Client: A tryptophan stands out in the site I'm looking at, on an OmpH family outer membrane protein from Spirochaetota.

The target sequence is: MKKITAALIFLVSAAFFAGAEQLTRVGVIDLSAIVSSYFKESQAWREVDDMSQQFEAEKQSILNEIDQLEYRKIDARNRGNDNEALRLDNEIFNRKNYLQEFTRIKSSQISKKKDSLLESPTFLAELLTEIQYIAETKGFSLILRSKDPDLLWWNQEVDVTNDVLKRLREKSGKR

My starting minibinder, 63 residues long, is: SSPRSRRRRLRRRLRRLRIMLRIAIILMADGGIDPDEKEWLKRLLYRIIRLIRETERELRRAS

Predicted complex (target, then binder):
């Protein structure tokens, strides 16, 4: 066999084997961990949480006032002061009605604030973009969700969850 | 802008919206998502469905 013919066969064979042996790199991502971390860390979510905490604190304060009035009403009855017990009963009724109206108004305000935070699917669009960027940068051919029931094990090195989350924080201007 | 360019942009947007819909559905079924997050995802799901319908209508008008 001529040396030129043998060299050409070898070069063609080596090119074929190199192409056939290319490894597909697979990455994994925890989508729910990203959503939970990003959602709860946003400034807008913190504002809603603050409004909710203030609402619960004020609601508890009004409930405590009602409890104190109830105790005073029982004490007035035990001392035979029926006029004072009736007066306190009217005040308790008025405070309970106020609590009901306060609860209705504040719950509506908090709900409307939550609705304004949910205006756009921009987060999911950005998530897809950052998944692609990380996959291309790290040389992954595809990304699977780590909670897929068919995935039984993966190396921590192929988990891109934190890389993607870090990029989402940087693009939002929150770091 | 050319009609072919507009149709290509609409098809790309539609493909991405459909992937976003699948992600939202997957997350709605995830046990690690708490009730506030599920409510957020549900509203987002309905909005994505509306955007898909709007994009499909625009694509039919562009063809």
């Amino acid at each position: 066999m001529k040396k030129i013919t043998a060299a050409l066969i070898f070069l063609v064979s080596a090119a074929f084997f190199a192409g056939a042996e290319q490894l597909t790199r697979v990455g994994v991502i925890d989508l729910s961990a990203i959503v939970s971390s990003y959602f709860k860390e946003s400034q807008a979510w913190r504002e809603v949480d603050d409004m909710s905490q203030q609402f619960e604190a004020e609601k508890q304060s009004i409930l405590n006032e009602i409890d104190q009035l109830e105790y005073r009403k029982i004490d007035a009855r035990n001392r035979g002061n029926d006029n004072e017990a009736l007066r306190l009963d009217n005040e308790i009724f008025n405070r309970k009605n106020y609590l009901q109206e306060f609860t209705r108004i504040k719950s509506s305000q908090i709900s409307k604030k939550k609705d304004s935070l949910l205006e756009s699917p921009t987060f999911l669009a950005e998530l897809l973009t950052e998944i692609q960027y990380i996959a291309e940068t790290k040389g992954f051919s595809l990304i699977l969700r780590s909670k897929d029931p068919d995935l039984l094990w993966w190396n921590q090195e192929v988990d891109v969850t934190n890389d993607v989350l870090k990029r989402l924080r940087e693009k939002s201007g929150k770091r | 802008s050319s009609p072919r360019s507009r149709r290509r942009r609409l098809r790309r947007r539609l493909r991405r919206l459909r992937i976003m819909l699948r992600i939202a559905i997957i997350l709605m079924a995830d046990g690690g998502i708490d009730p506030d997050e599920k409510e957020w995802l549900k509203r987002l799901l309905y909005r994505i469905i509306r955007l898909i319908r709007e994009t499909e209508r625009e694509l039919r008008r562009a063809s």

Consultant: Every structure and outcome here is computed, and none is measured. Each step edits the parent, meaning the best design so far, and is compared with it.

Client: Does binding survive W40E+R47E intact?

Consultant: No, it is predicted to weaken. In the binder's second helix, Trp40 lies against target Val35, Phe39, Leu118 and Phe123, while Arg47 only grazes the target. The variant has no reliable pose. Putting a charge on that greasy patch is a plausible cause, but the edits aren't separated.

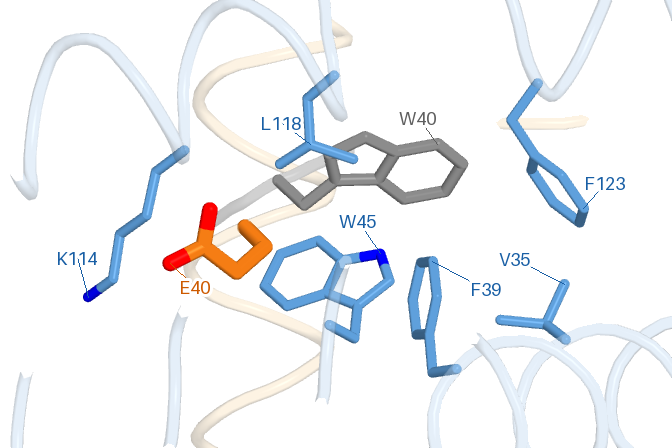
W40E near target Val35, Phe39, Leu118 and Phe123, with the old side chain gray, the new one orange and target residues blue. Here and below, any dashes link polar atoms that lie close in one sampled model; the text goes by what most predictions agree on, which may be fewer bonds.

Client: What affinity change is expected for L41M?

Consultant: A large predicted increase. Leu41, in the second helix, has no lasting contact, whereas Met41 reaches target Phe123, probably because it is longer and more flexible. Binder Glu37 also picks up target Val35. This becomes the parent.

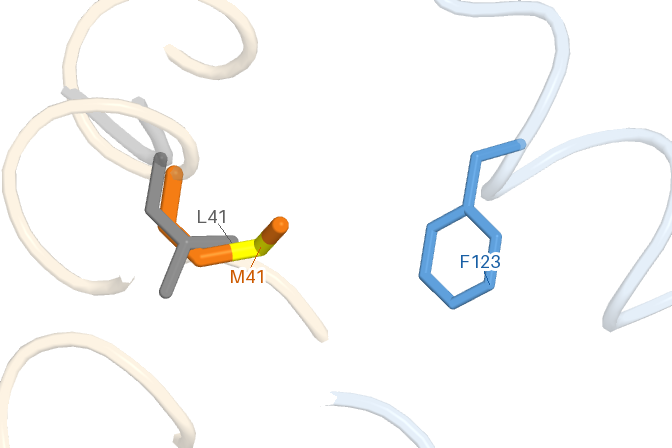
L41M beside target Phe123.

Client: Should I be worried or hopeful about L27K+D30H?

Consultant: Worried: binding is predicted to worsen sharply. Leu27, in the first helix, rests on target Leu31, Ser32 and Val35, and loop residue Asp30 skims target Ser32 and Lys147. No dependable pose emerges. Burying lysine may be costly, though the histidine could contribute.

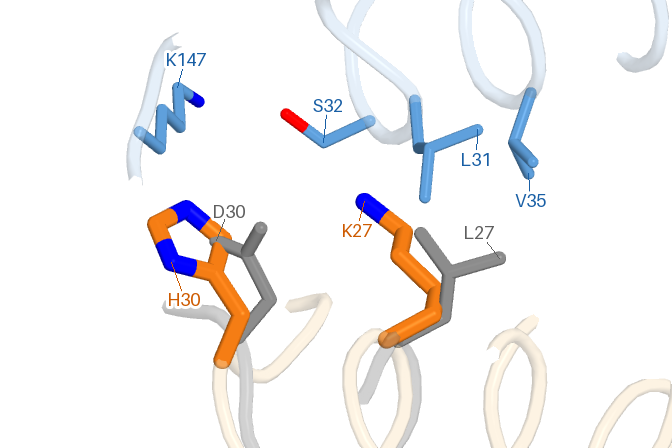
L27K+D30H overlaid on the parent's pose, with target Leu31, Ser32, Val35 and Lys147.

Client: Does binding get worse or better with W40I?

Consultant: Worse, the prediction says. Ile40 keeps target Phe39 and Leu118 and adds Trp45, the tryptophan you noticed, but loses Val35, Tyr38 and Phe123. Being hydrophobic seems insufficient here without the ring's breadth.

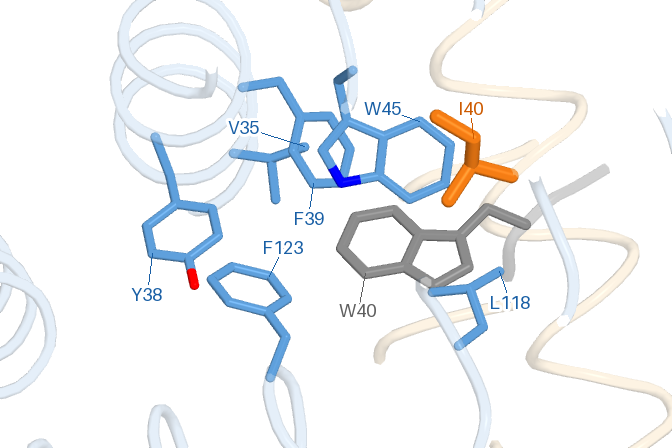
W40I among target Val35, Tyr38, Phe39, Trp45, Leu118 and Phe123.

Client: Is I23V+D36F a tighter or looser binder than the parent?

Consultant: Looser, as modelled. First-helix position 23 makes only glancing contact either way. In the second helix, Asp36 touches target Phe39, while Phe36 meets target Trp45 and Lys114 instead. Binder Glu37 and Trp40 both lose target Val35, so the helix may shift unfavorably.

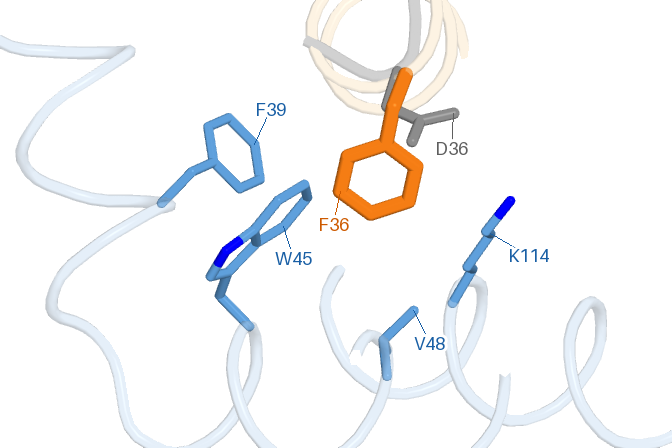
D36F with target Phe39, Trp45, Val48 and Lys114.

Client: Does I33Q strengthen or weaken the complex?

Consultant: It weakens the predicted complex greatly. Ile33, in the binder's loop, sits against target Ser32; glutamine only brushes Ser32 and Val35, and binder Glu37 loses target Val35. Isoleucine may brace the loop, but these small changes hardly explain so large a drop.

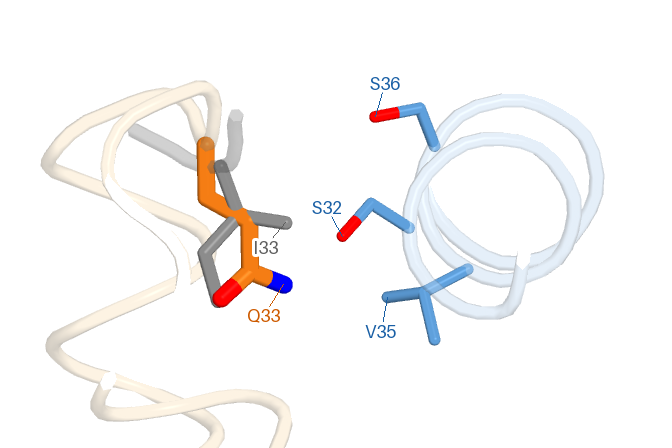
I33Q near target Ser32, Val35 and Ser36.

Client: Does binding come through R16N+I26D intact?

Consultant: No, it is expected to weaken. In the first helix, Arg16 hydrogen-bonds to target Thr129 and the backbone of Ala125, and the shorter asparagine loses both bonds. Asp26 keeps isoleucine's contact with target Arg145 and adds a salt bridge, apparently without compensating.

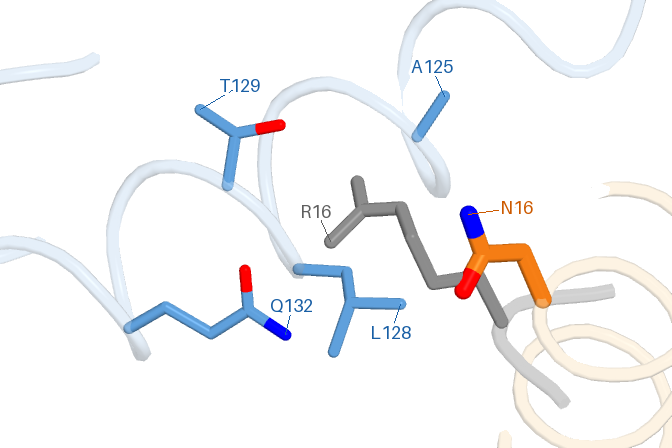
R16N with target Ala125, Leu128, Thr129 and Gln132.

Client: What should M20F do to affinity?

Consultant: A large decrease is predicted. Met20, in the first helix, fits against target Leu124 and Ala125. With phenylalanine the binder can't be placed reliably, which suggests that a rigid ring doesn't fit there.

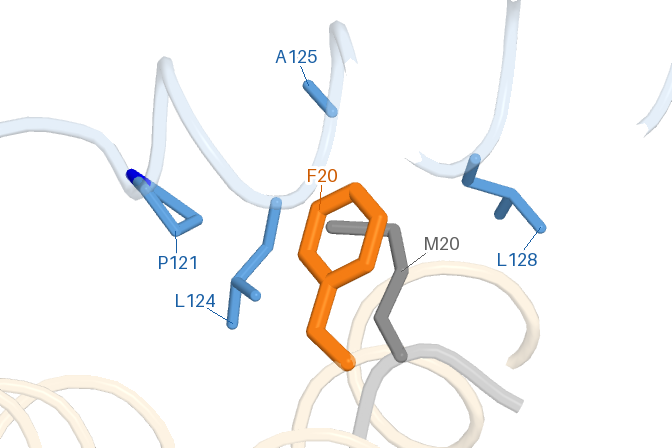
M20F near target Pro121, Leu124, Ala125 and Leu128.

Client: Should I welcome I33T+D36Y or worry about it?

Consultant: Worry, since computed binding worsens. Thr33 retains little of isoleucine's contact with target Ser32, and Tyr36 trades target Phe39 for Trp45 and Lys114, as phenylalanine does. Either edit could be responsible.

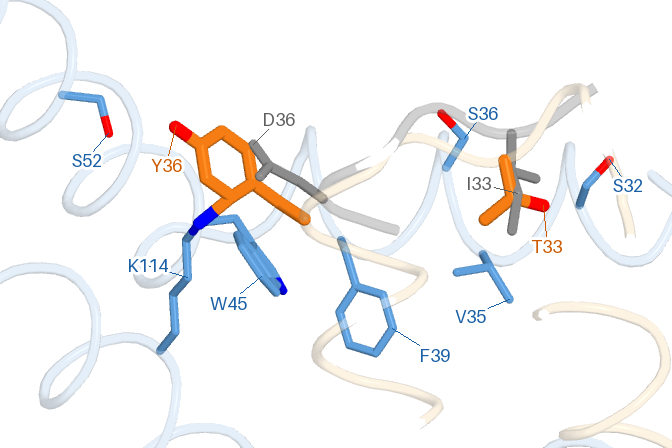
I33T+D36Y with target Ser32, Phe39, Trp45 and Lys114.

Client: Is binding worse or better with E37I?

Consultant: Better, by the prediction. In the second helix, Ile37 gives up glutamate's hydrogen bond to target Ser36 but still covers Val35, Ser36 and Phe39, a largely nonpolar surface that probably prefers an uncharged partner. Binder Met41 also gains target Leu124. The parent now carries L41M+E37I.

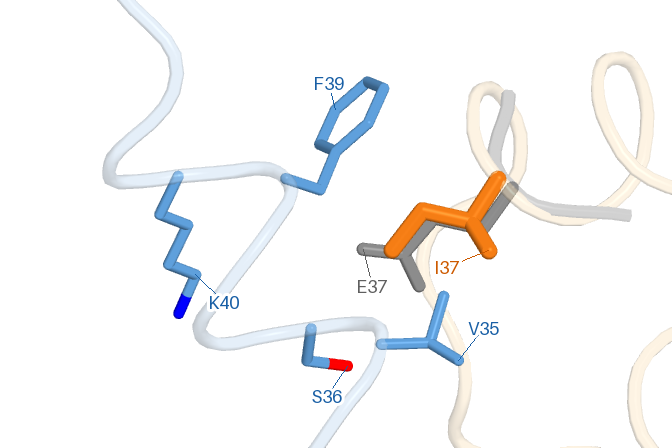
E37I beside target Val35, Ser36, Phe39 and Lys40.

Client: Against that parent, is I23M tighter or looser?

Consultant: Neither; predicted affinity is about the same. Ile23 meets target Leu31, and methionine extends to Leu127 and Leu128 too. However, binder Ile37 loses target Val35 and binder Met41 loses target Leu124, perhaps cancelling the gain. The parent stays.

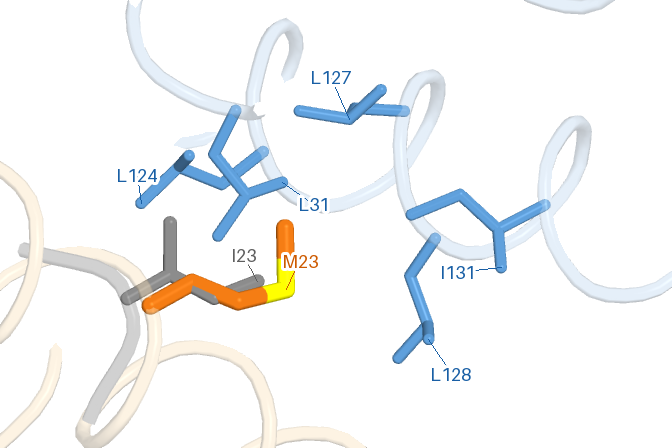
I23M among target Leu31, Leu124, Leu127 and Leu128.

Client: Does R16K+M20Q strengthen or weaken the complex?

Consultant: It weakens the modelled complex severely. Lys16 loses arginine's hydrogen bonds to target Ala125 and Thr129, so positive charge alone doesn't preserve them. Gln20 still meets target Leu124 and Ala125 and swaps Pro121 for Leu128, but brings a polar amide to a nonpolar surface. Both may hurt.

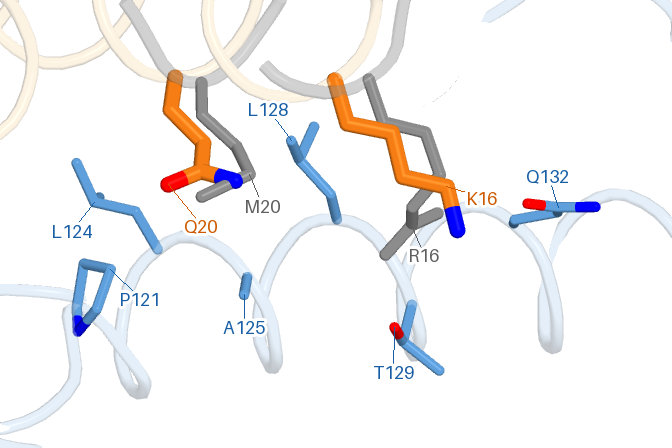
R16K+M20Q with target Pro121, Leu124, Ala125, Leu128 and Thr129.

Client: Does binding hold up under I37A?

Consultant: No, it is predicted to weaken. Alanine keeps target Phe39 but loses Val35 and Ser36, implying that this position needs bulk as well as nonpolar character.

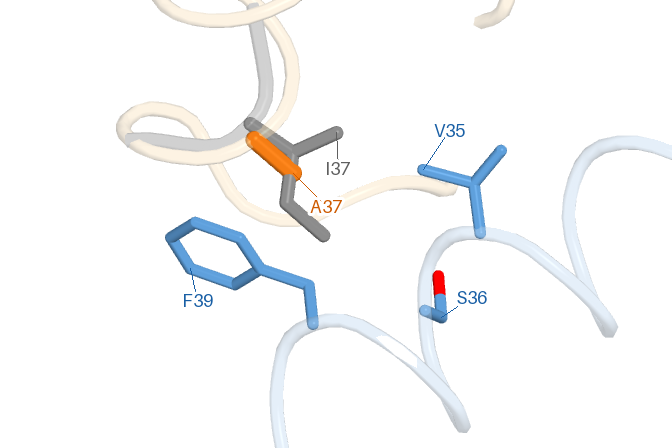
I37A beside target Val35, Ser36 and Phe39.

Client: What is the expected affinity change for I26L?

Consultant: None to speak of in the prediction. Both isomers lean on target Arg145, so branching seems unimportant here. The parent keeps Ile26.

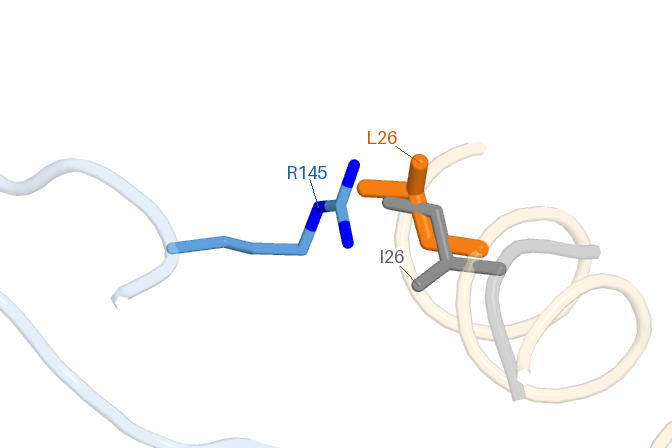
I26L beside target Arg145.

Client: Is M20N cause for concern or for optimism?

Consultant: Concern: predicted binding is far worse. Asn20 gains a hydrogen bond to the backbone of target Pro121 but loses Ala125, and binder Arg16 loses its hold on target Ala125, Leu128 and Thr129. Methionine may help seat this whole stretch of helix.

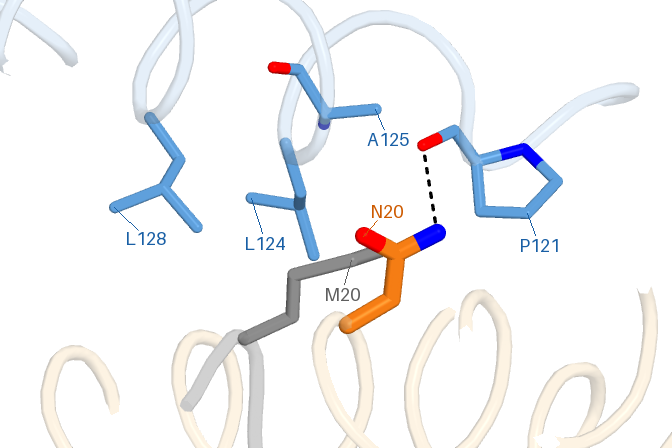
M20N near target Pro121, Leu124, Ala125 and Leu128.

Client: Does W40E alone make binding worse or better?

Consultant: Worse, as computed. Of tryptophan's broad patch, glutamate retains only target Leu118, and it sits near the like charge of target Asp115. Lost packing and repulsion probably both count.

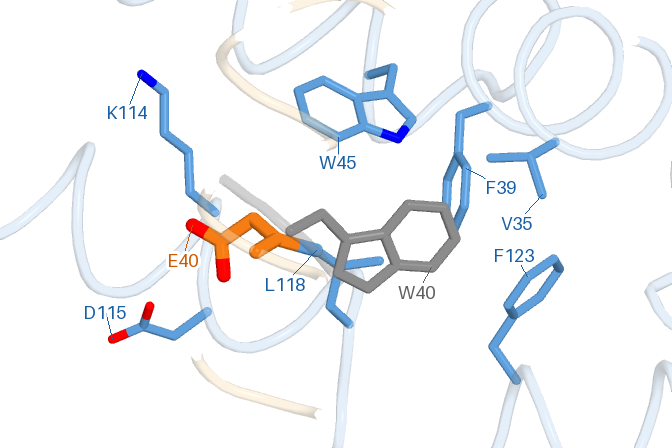
W40E with target Phe39, Trp45, Asp115, Leu118 and Phe123.

Client: Is I37A+L51Y tighter or looser than the parent?

Consultant: Much looser, as predicted. Ala37 again loses target Val35 and Ser36. Position 51, farther along the second helix, hardly reaches the target as either residue, while binder Arg43 comes near the like charge of target Lys114. The drop exceeds that of I37A alone, suggesting tyrosine adds a cost that its own contacts don't explain.

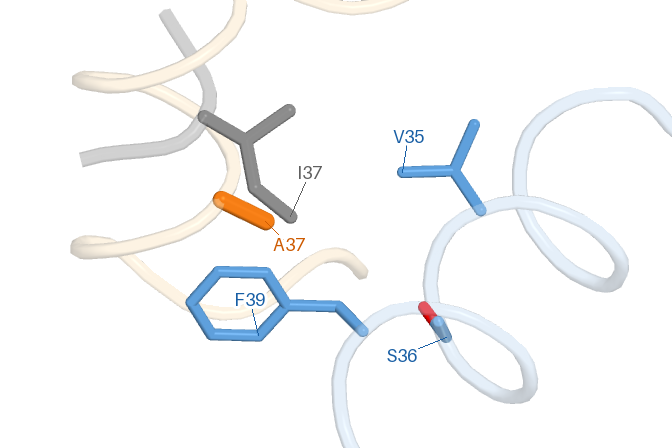
I37A with target Val35, Ser36 and Phe39.

Client: Does I23M+L51Q strengthen or weaken the complex?

Consultant: It strengthens the predicted complex and becomes the parent. Met23 keeps target Leu31 and adds Leu124, Leu127 and Leu128, and binder Trp40 gains a hydrogen bond to the backbone of target Leu118. Leu51 grazes target Pro121, whereas Gln51 has no stable contact and may suit an exposed position. Since I23M alone is neutral, L51Q appears to matter, either by itself or in combination.

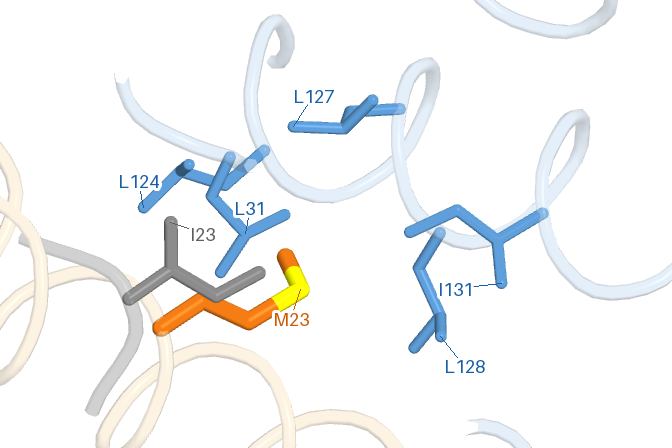
I23M with target Leu31, Leu124, Leu127, Leu128 and Ile131.

Client: Which design is best overall?

Consultant: The one with I23M+E37I+L41M+L51Q, which is predicted to bind far better than the start and has a confidently modelled interface.

Its sequence is: SSPRSRRRRLRRRLRRLRIMLRMAIILMADGGIDPDIKEWMKRLLYRIIRQIRETERELRRAS

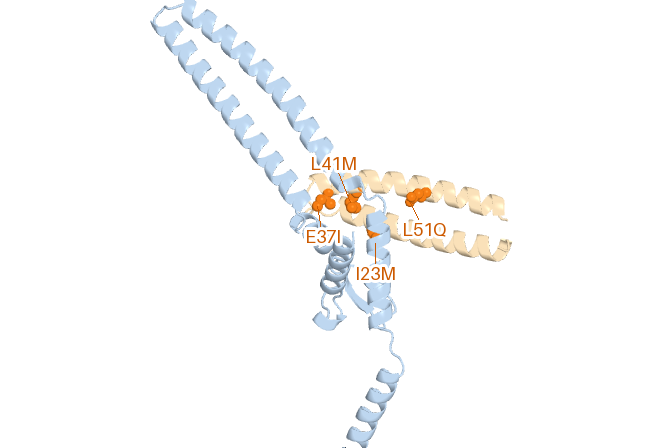
The final complex, with the target pale blue, the binder pale orange and side chains changed from the start as orange spheres.

Client: So what does this target want from a binder?

Consultant: The predictions favor a hydrophobic face across both helices. On the binder's second helix, that means broad Trp40 over target Phe39, Leu118 and Phe123, bulky nonpolar Ile37 on target Val35, and flexible Met41 reaching target Phe123. On the first, they favor Met20 against target Leu124 and Ala125, Leu27 on target Leu31 and Val35, and, when paired with Gln51, Met23 among the target's leucines.

Around that face, they favor keeping binder Arg16 for its hydrogen bonds and binder Ile33 against target Ser32. Binder Asp30 pairs with target Lys147, and position 26 accepts isoleucine or leucine. They argue against shrinking binder positions 37 or 40, adding charge within the hydrophobic face, or placing a ring or an amide at 20. Aromatics at 36 or 51 also fare poorly, though they appear only alongside other edits.